The target was an acylphosphatase from Halobacteriovorax.

Target sequence: MMMEKSFNVFGKVQGIMFRQTFIRSCHRRKLCAGASNSHENKQMVTCTVSGNEEEIDSLLNDLLNLEKLNSWGARVEKIQELDLVFDLDKHQVTTENVDSFKWSEGVEFYL

Starting nanobody (VHH), numbered sequentially along the chain: EVQLVESGGGVVQPGGSLRLSCVASRITYRLYGVAWYRQTPGNQRDWLATIFSSGSKNYADSVKGRFTVSRDNAKNTVYLQMNSLRPEDTALYYCRDFFNGYWGQGTLVTVSS

Backbone model:
């Protein structure tokens, strides 16, 4: 079943390659996704994912329960589901533009 | 608001089996997902298994093949079936609503000969 979900993630998620880690993971899982740093809360990122329901469930589980998401120590402590879905194409980083940003190629992705 | 309550803990011998229950306080509450954790004194809680309303299940490597998570939507109950128990499985066991939960007192499982 196909679904679309928006949620906030809280933790060590800004300035630590989280958006790159998240979006590249979604791409590998055949999901469309977007992620945006919050201006108001430096420990929060807003995410949208779209695709196969079981793949979204697996992603959410790994996002919350992996101890580290990448070798820089990105970590999600809490996920808050949002009632409204934020448009994929309006996020700062998306599965369509992730390679157009400079990022550290030395980081290892675990998500 | 909904709270999840664990039960079914006890003392078993190594190699034994035990089934834990996780019951929602309101029977009409629909749960997106329920995750099981365990904790030993002085350590962080370890994630064990998650079951989602879709039927998707995820397991930590340490318990894969020995533990099975399941749910009965009519009873709003989630189960953790634990087989081939080992002394290192001795812990307090917790269930938690995936998005909205807090830690209860847990249910104690002791595996000893």
């Amino acid at each position: 079943m196909m679904m679309e979900k928006s949620f906030n993630v809280f933790g060590k998620v800004q300035g630590i390659m989280f958006r790159q880690t998240f979006i590249r993971s979604c791409h590998r899982r055949k999901l469309c996704a977007g992620a945006s740093n919050s201006h108001e809360n430096k420990q929060m990122v807003t995410c949208t994912v779209s695709g196969n329901e079981e793949e979204i469930d697996s992603l959410l589980n790994d996002l919350l329960n992996l101890e580290k998401l990448n070798s820089w120590g990105a970590r999600v402590e809490k996920i808050q589901e949002l009632d409204l879905v934020f448009d994929l194409d309006k996020h700062q980083v998306t599965t369509e533009n992730v390679d157009s940003f400079k990022w550290s190629e030395g980081v290892e992705f675990y998500l | 608001e909904v709270q999840l309550v664990e039960s079914g803990g006890g003392v078993v011998q190594p190699g034994g089996s035990l089934r834990l229950s996780c019951v929602a306080s309101r029977i009409t509450y629909r749960l997106y997902g329920v995750a099981w954790y365990r904790q030993t004194p002085g350590n962080q809680r370890d994630w064990l298994a998650t079951i989602f309303s879709s039927g998707s299940k995820n397991y930590a490597d340490s318990v894969k093949g020995r533990f099975t998570v399941s749910r009965d939507n009519a009873k709003n109950t989630v189960y953790l079936q634990m087989n081939s128990l080992r002394p290192e499985d001795t812990a307090l066991y917790y269930c938690r609503d995936f998005f909205n939960g807090y830690w209860g007192q847990g249910t104690l499982v002791t595996v000893s000969s």

All structures and binding outcomes here were computed rather than measured, with each outcome judged from a predicted interface.

The first variant made two changes in the binder's CDR3, F to L at position 98 and F to W at position 99, and was predicted to perform far worse than the running best, then the starting design. F98 had rested against the target's helical L60, N61 and L64 and its strand residue I79, while F99 lay against I79 and E81. With one ring removed and the other enlarged, the complex could not be modelled reliably, and neither change could be blamed alone.

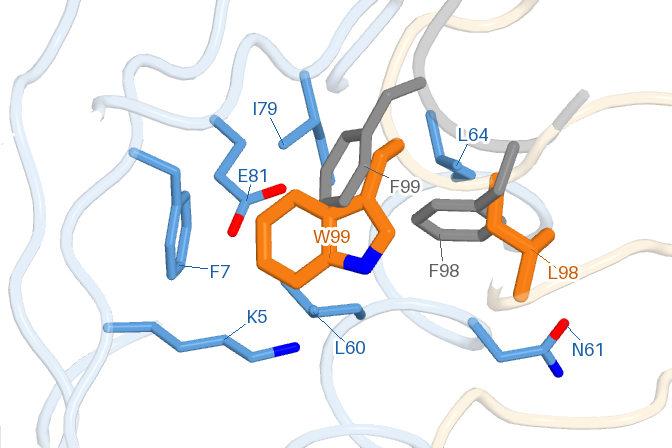
F to L at position 98 and F to W at position 99 are shown near target L60, N61, L64, I79 and E81, with old side chains gray, new ones orange and target residues blue. Here and below, any dashes link polar atoms that lie close in one sampled model; the text goes by what most predictions agree on, which may be fewer bonds.

Changing only F to Y at position 99 placed the binder far below the running best in predicted binding. The contacts with target I79 and E81 gave way to an uncertain binding arrangement. Tyrosine adds just a hydroxyl, which suggested that the site had little room for it or could not compensate for its loss of water.

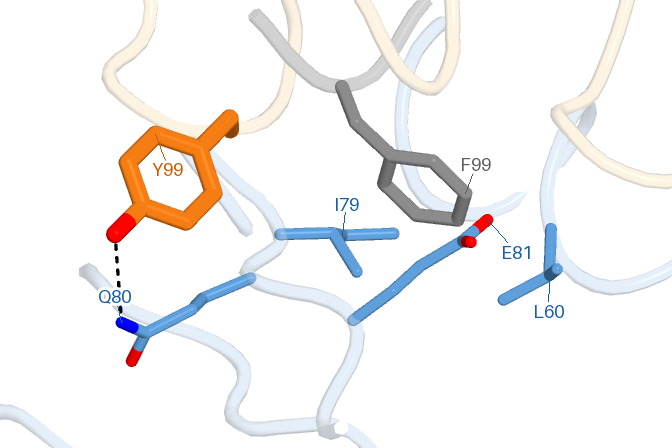
F to Y at position 99 is shown with target L60, I79, Q80 and E81.

The variant pairing R to K at position 30, in CDR1, with F to Y at position 99 was expected to bind much more weakly. R30 had made no consistent contact with the target, and lysine preserved its charge. The placement was again uncertain, as it had been with Y99 alone.

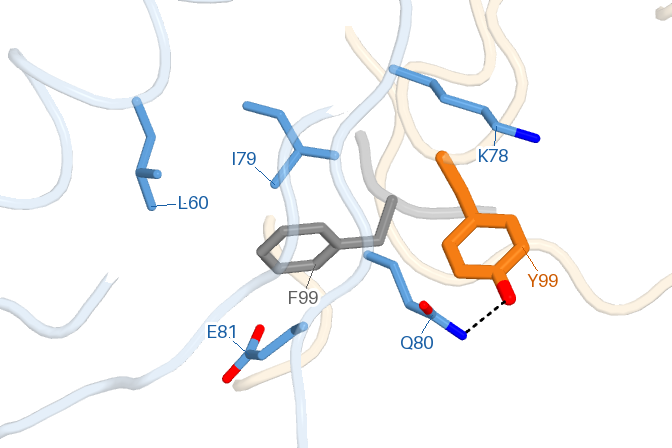
F to Y at position 99 is shown with target L60, K78, I79, Q80 and E81.

Taking on S to N at position 56, in CDR2, and F to W at position 98 brought a large predicted loss of binding. The binder's S56 had touched and hydrogen-bonded to target D57, while F98 sat between helix and strand. No dependable complex emerged, and either larger side chain might have crowded its site.

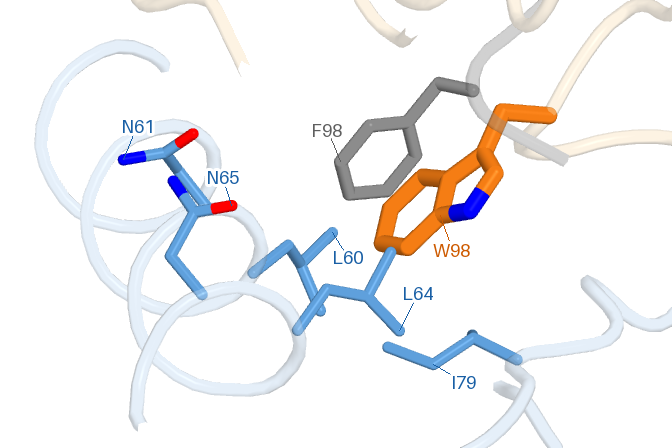
F to W at position 98 is shown with target L60, N61, L64, N65 and I79.

Against the running best, S to N at position 56 with F to W at position 99 was predicted to leave a much poorer binder. This altered both the hydrogen-bond partner of target D57 and the ring against target I79 and E81. The model found no convincing arrangement, so the two effects remained unresolved.

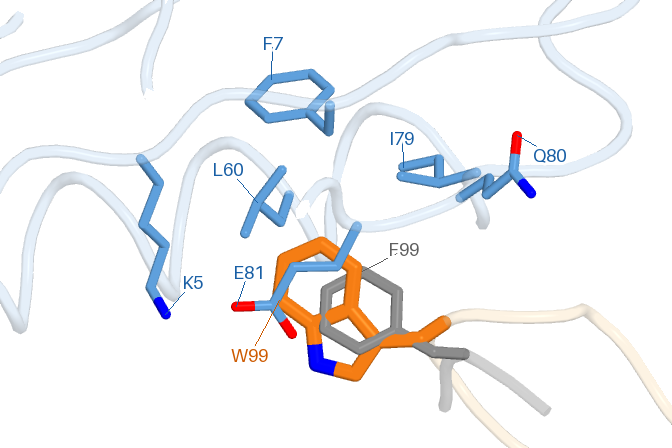
F to W at position 99 is shown with target K5, F7, L60, I79, Q80 and E81.

The variant with S to Y at position 56 performed far worse than the running best in the prediction. Tyrosine touched target D57 and S58 but lacked serine's hydrogen bond to D57, and the binder's W47 and N58 both lost contact with target N61. The ring probably held its hydroxyl too far out to replace serine's, while its bulk shifted the binder on the helix.

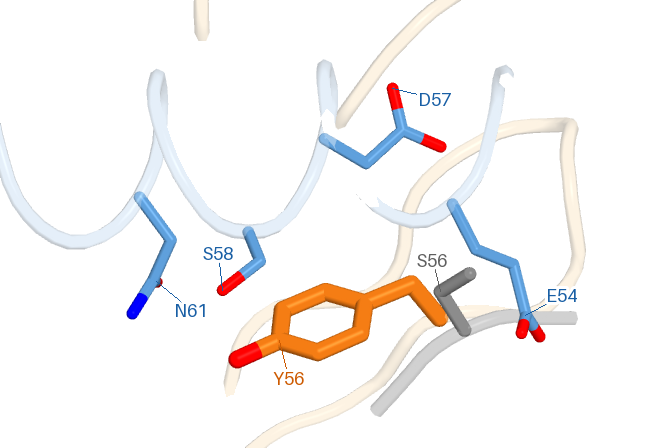
S to Y at position 56 is shown with target E54, D57, S58 and N61.

Two CDR2 changes, F to Y at position 52 and S to T at position 54, put predicted binding well below the running best. F52 had lain against target D57 and N61, and S54 had touched E53 and hydrogen-bonded to D57. Adding just a hydroxyl and a methyl left the complex uncertain, perhaps because the fit around D57 was tight.

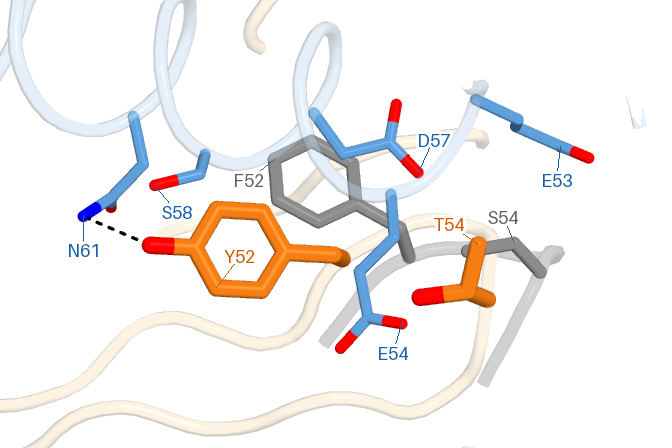
F to Y at position 52 and S to T at position 54 are shown with target E53, E54, D57, S58 and N61.

All told, the variant with Y to F at position 32, in CDR1, and F to L at position 98 was predicted to bind much more weakly. Y32 had contacted target K5 and L60 and hydrogen-bonded to D57. Phenylalanine lacks its hydroxyl, and leucine offers less surface than F98 did. Either loss could have explained why the binder found no reliable position.

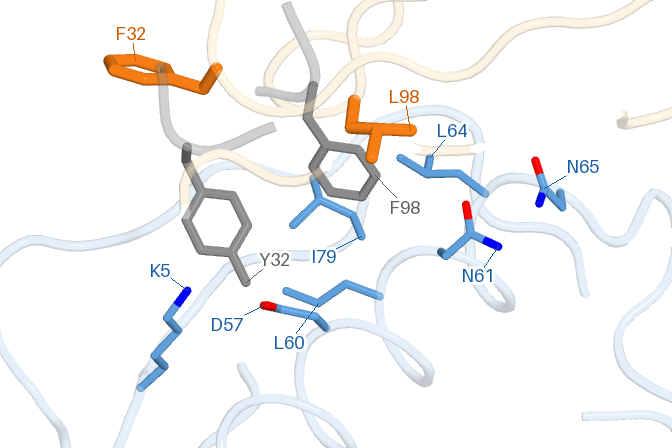
Y to F at position 32 and F to L at position 98 are shown with target K5, D57, L60, N61, L64, N65 and I79.

With F to L at position 52 and S to A at position 54, the computed result was a large loss of binding. These changes removed the flat ring against target D57 and N61 and a hydroxyl bonded to D57. Smaller side chains thus gave no clearer complex than larger ones had, though the two positions were again changed together.

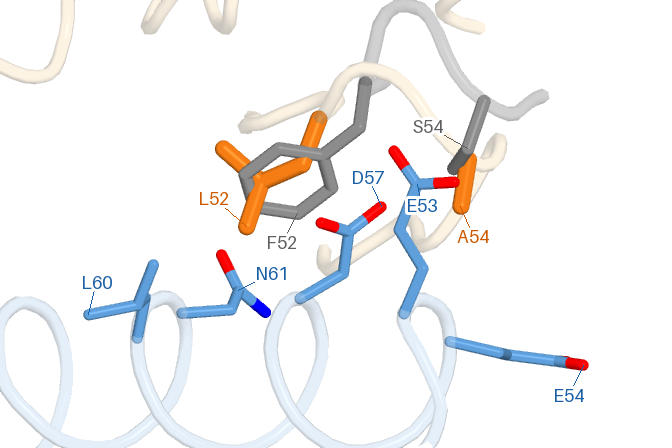
F to L at position 52 and S to A at position 54 are shown with target E53, E54, D57, L60 and N61.

T to R at position 50, in CDR2, with F to D at position 98 was expected to make a far poorer binder. T50 had hydrogen-bonded to target N61, and F98 had covered a largely hydrophobic patch. No trustworthy arrangement resulted. Arginine may have been too long for the first site, and burying aspartate against leucine and isoleucine would likely have been costly at the second.

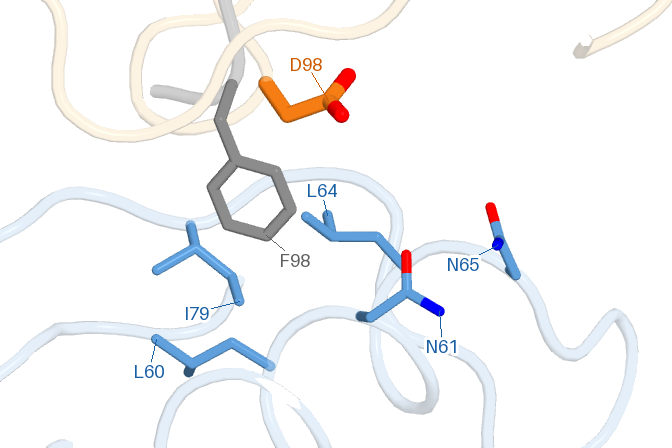
F to D at position 98 is shown with target L60, N61, L64, N65 and I79.

Against the target, the variant with S to F at position 56 was modelled as performing far worse than the running best. Phenylalanine could not supply serine's hydrogen bond to target D57, and the binder's placement became unclear. Together with the tyrosine result, this suggested that the position suited a small donor better than a ring.

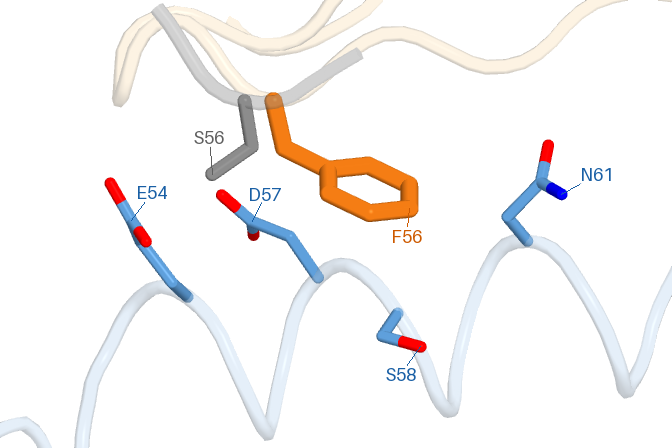
S to F at position 56 is shown with target E54, D57, S58 and N61.

Changing R to S at position 30 placed the binder above the running best in predicted binding. Neither arginine nor serine made a lasting contact with the target, so the contacts did not explain the gain. The change was carried forward into the new running best.

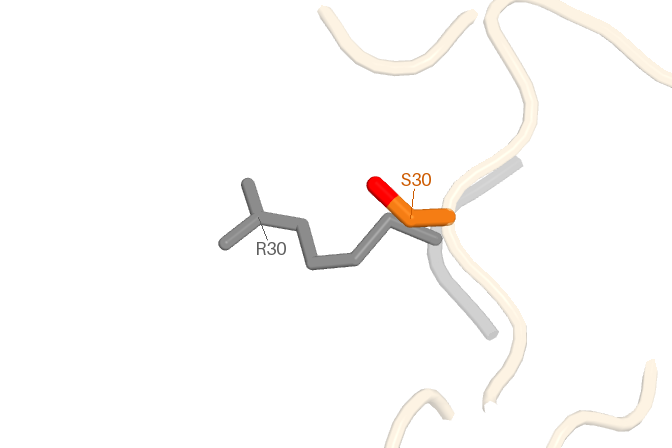
R to S at position 30 is shown, with no target residue close enough to be drawn.

The variant adding Y to D at position 29, in CDR1, and N to H at position 58, in CDR2, was predicted to bind more strongly than that running best. Position 29 had no regular target contact before or after. The binder's N58 had touched target N61, and H58 reached target S58 as well. A polar ring plausibly covered more of this polar helix surface, but neither change was tested alone. Both were carried forward.

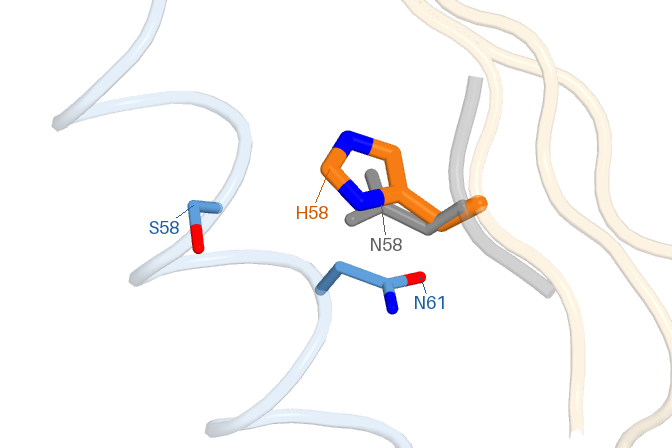
N to H at position 58 is shown with target S58 and N61.

Taking on F to R at position 99 cost the binder a large amount of predicted binding. Arginine only grazed target I79 and E81, despite the possibility of pairing with the glutamate. The binder's F98 also lost I79, and the hydrogen bonds from its R96 to the target's E77 backbone and from its N100 backbone to that of I79 disappeared. F99 had apparently helped hold CDR3 along the strand.

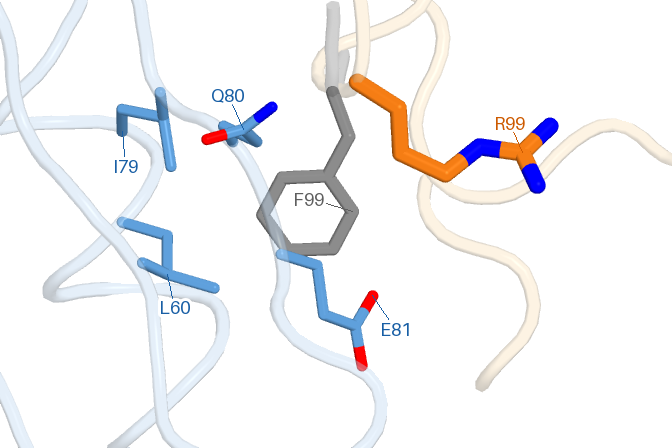
F to R at position 99 is shown with target L60, I79, Q80 and E81.

Against the running best, F to W at position 52 was predicted to leave a much poorer binder. Tryptophan kept the contacts with target D57 and N61 and added L60. However, the binder's Y32 lost L60, its Y37 no longer rested against target N65, and its S56 lost the hydrogen bond to D57. The larger ring seemed to gain surface by displacing its neighbours.

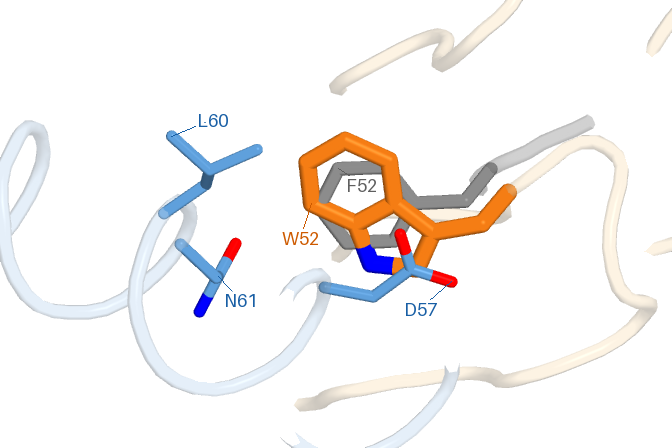
F to W at position 52 is shown with target D57, L60 and N61.

The variant with S to N at position 54 and S to L at position 56 performed far worse than the running best in the prediction. The binder's N54 kept a hydrogen bond to target D57 and formed one to E53, which serine had only touched. L56 met target E54 and gave up the bond to D57. That loss fitted the other results at position 56, although the two changes were not separated.

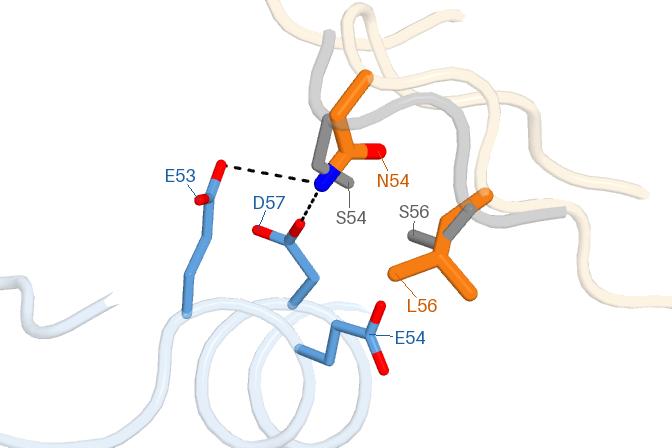
S to N at position 54 and S to L at position 56 are shown with target E53, E54 and D57.

The best design overall carried Y to D at position 29, R to S at position 30 and N to H at position 58. It was predicted to bind far better than the starting design, with a confidently modelled interface.

Final sequence: EVQLVESGGGVVQPGGSLRLSCVASRITDSLYGVAWYRQTPGNQRDWLATIFSSGSKHYADSVKGRFTVSRDNAKNTVYLQMNSLRPEDTALYYCRDFFNGYWGQGTLVTVSS

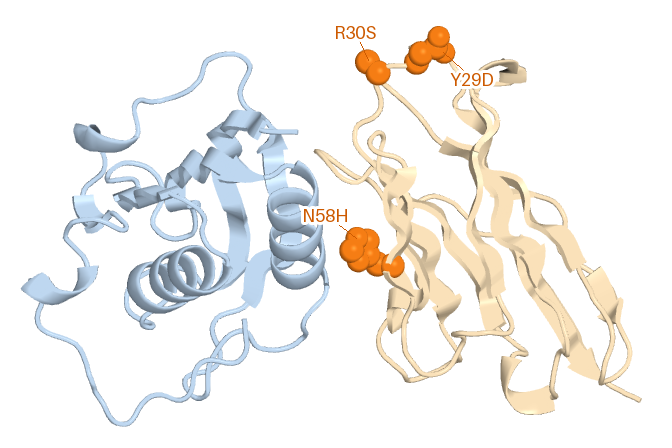
The whole final complex is shown with the target pale blue, the binder pale orange and the side chains that differ from the start as orange spheres.

The predictions favored a binder that fitted closely over the target's helical stretch from E53 to N65 and the neighbouring strand. Target D57 accepted hydrogen bonds from the binder's Y32, S54 and S56, arguing for tyrosine at position 32 and small hydroxyl side chains at the other two. Target N61 met the binder's W47, F52 and H58 and hydrogen-bonded to its T50, while target N65 was held by framework residues Y37 and W47, which were never varied. Phenylalanine was favored at position 52, at position 98 over target L60, L64 and I79, and at position 99 against target I79 and E81. Beside these, the binder's R96 and N100 bonded to the target strand's backbone.

The clearest changes to avoid were rings at position 56, tryptophan at position 52, and tyrosine or arginine at position 99, each predicted to be very costly on its own. The evidence at positions 32, 50, 54 and 98 came only from paired changes and was less decisive. The predictions favored preserving this core and exploring around it, with serine at position 30 and the combination of aspartate at position 29 and histidine at position 58.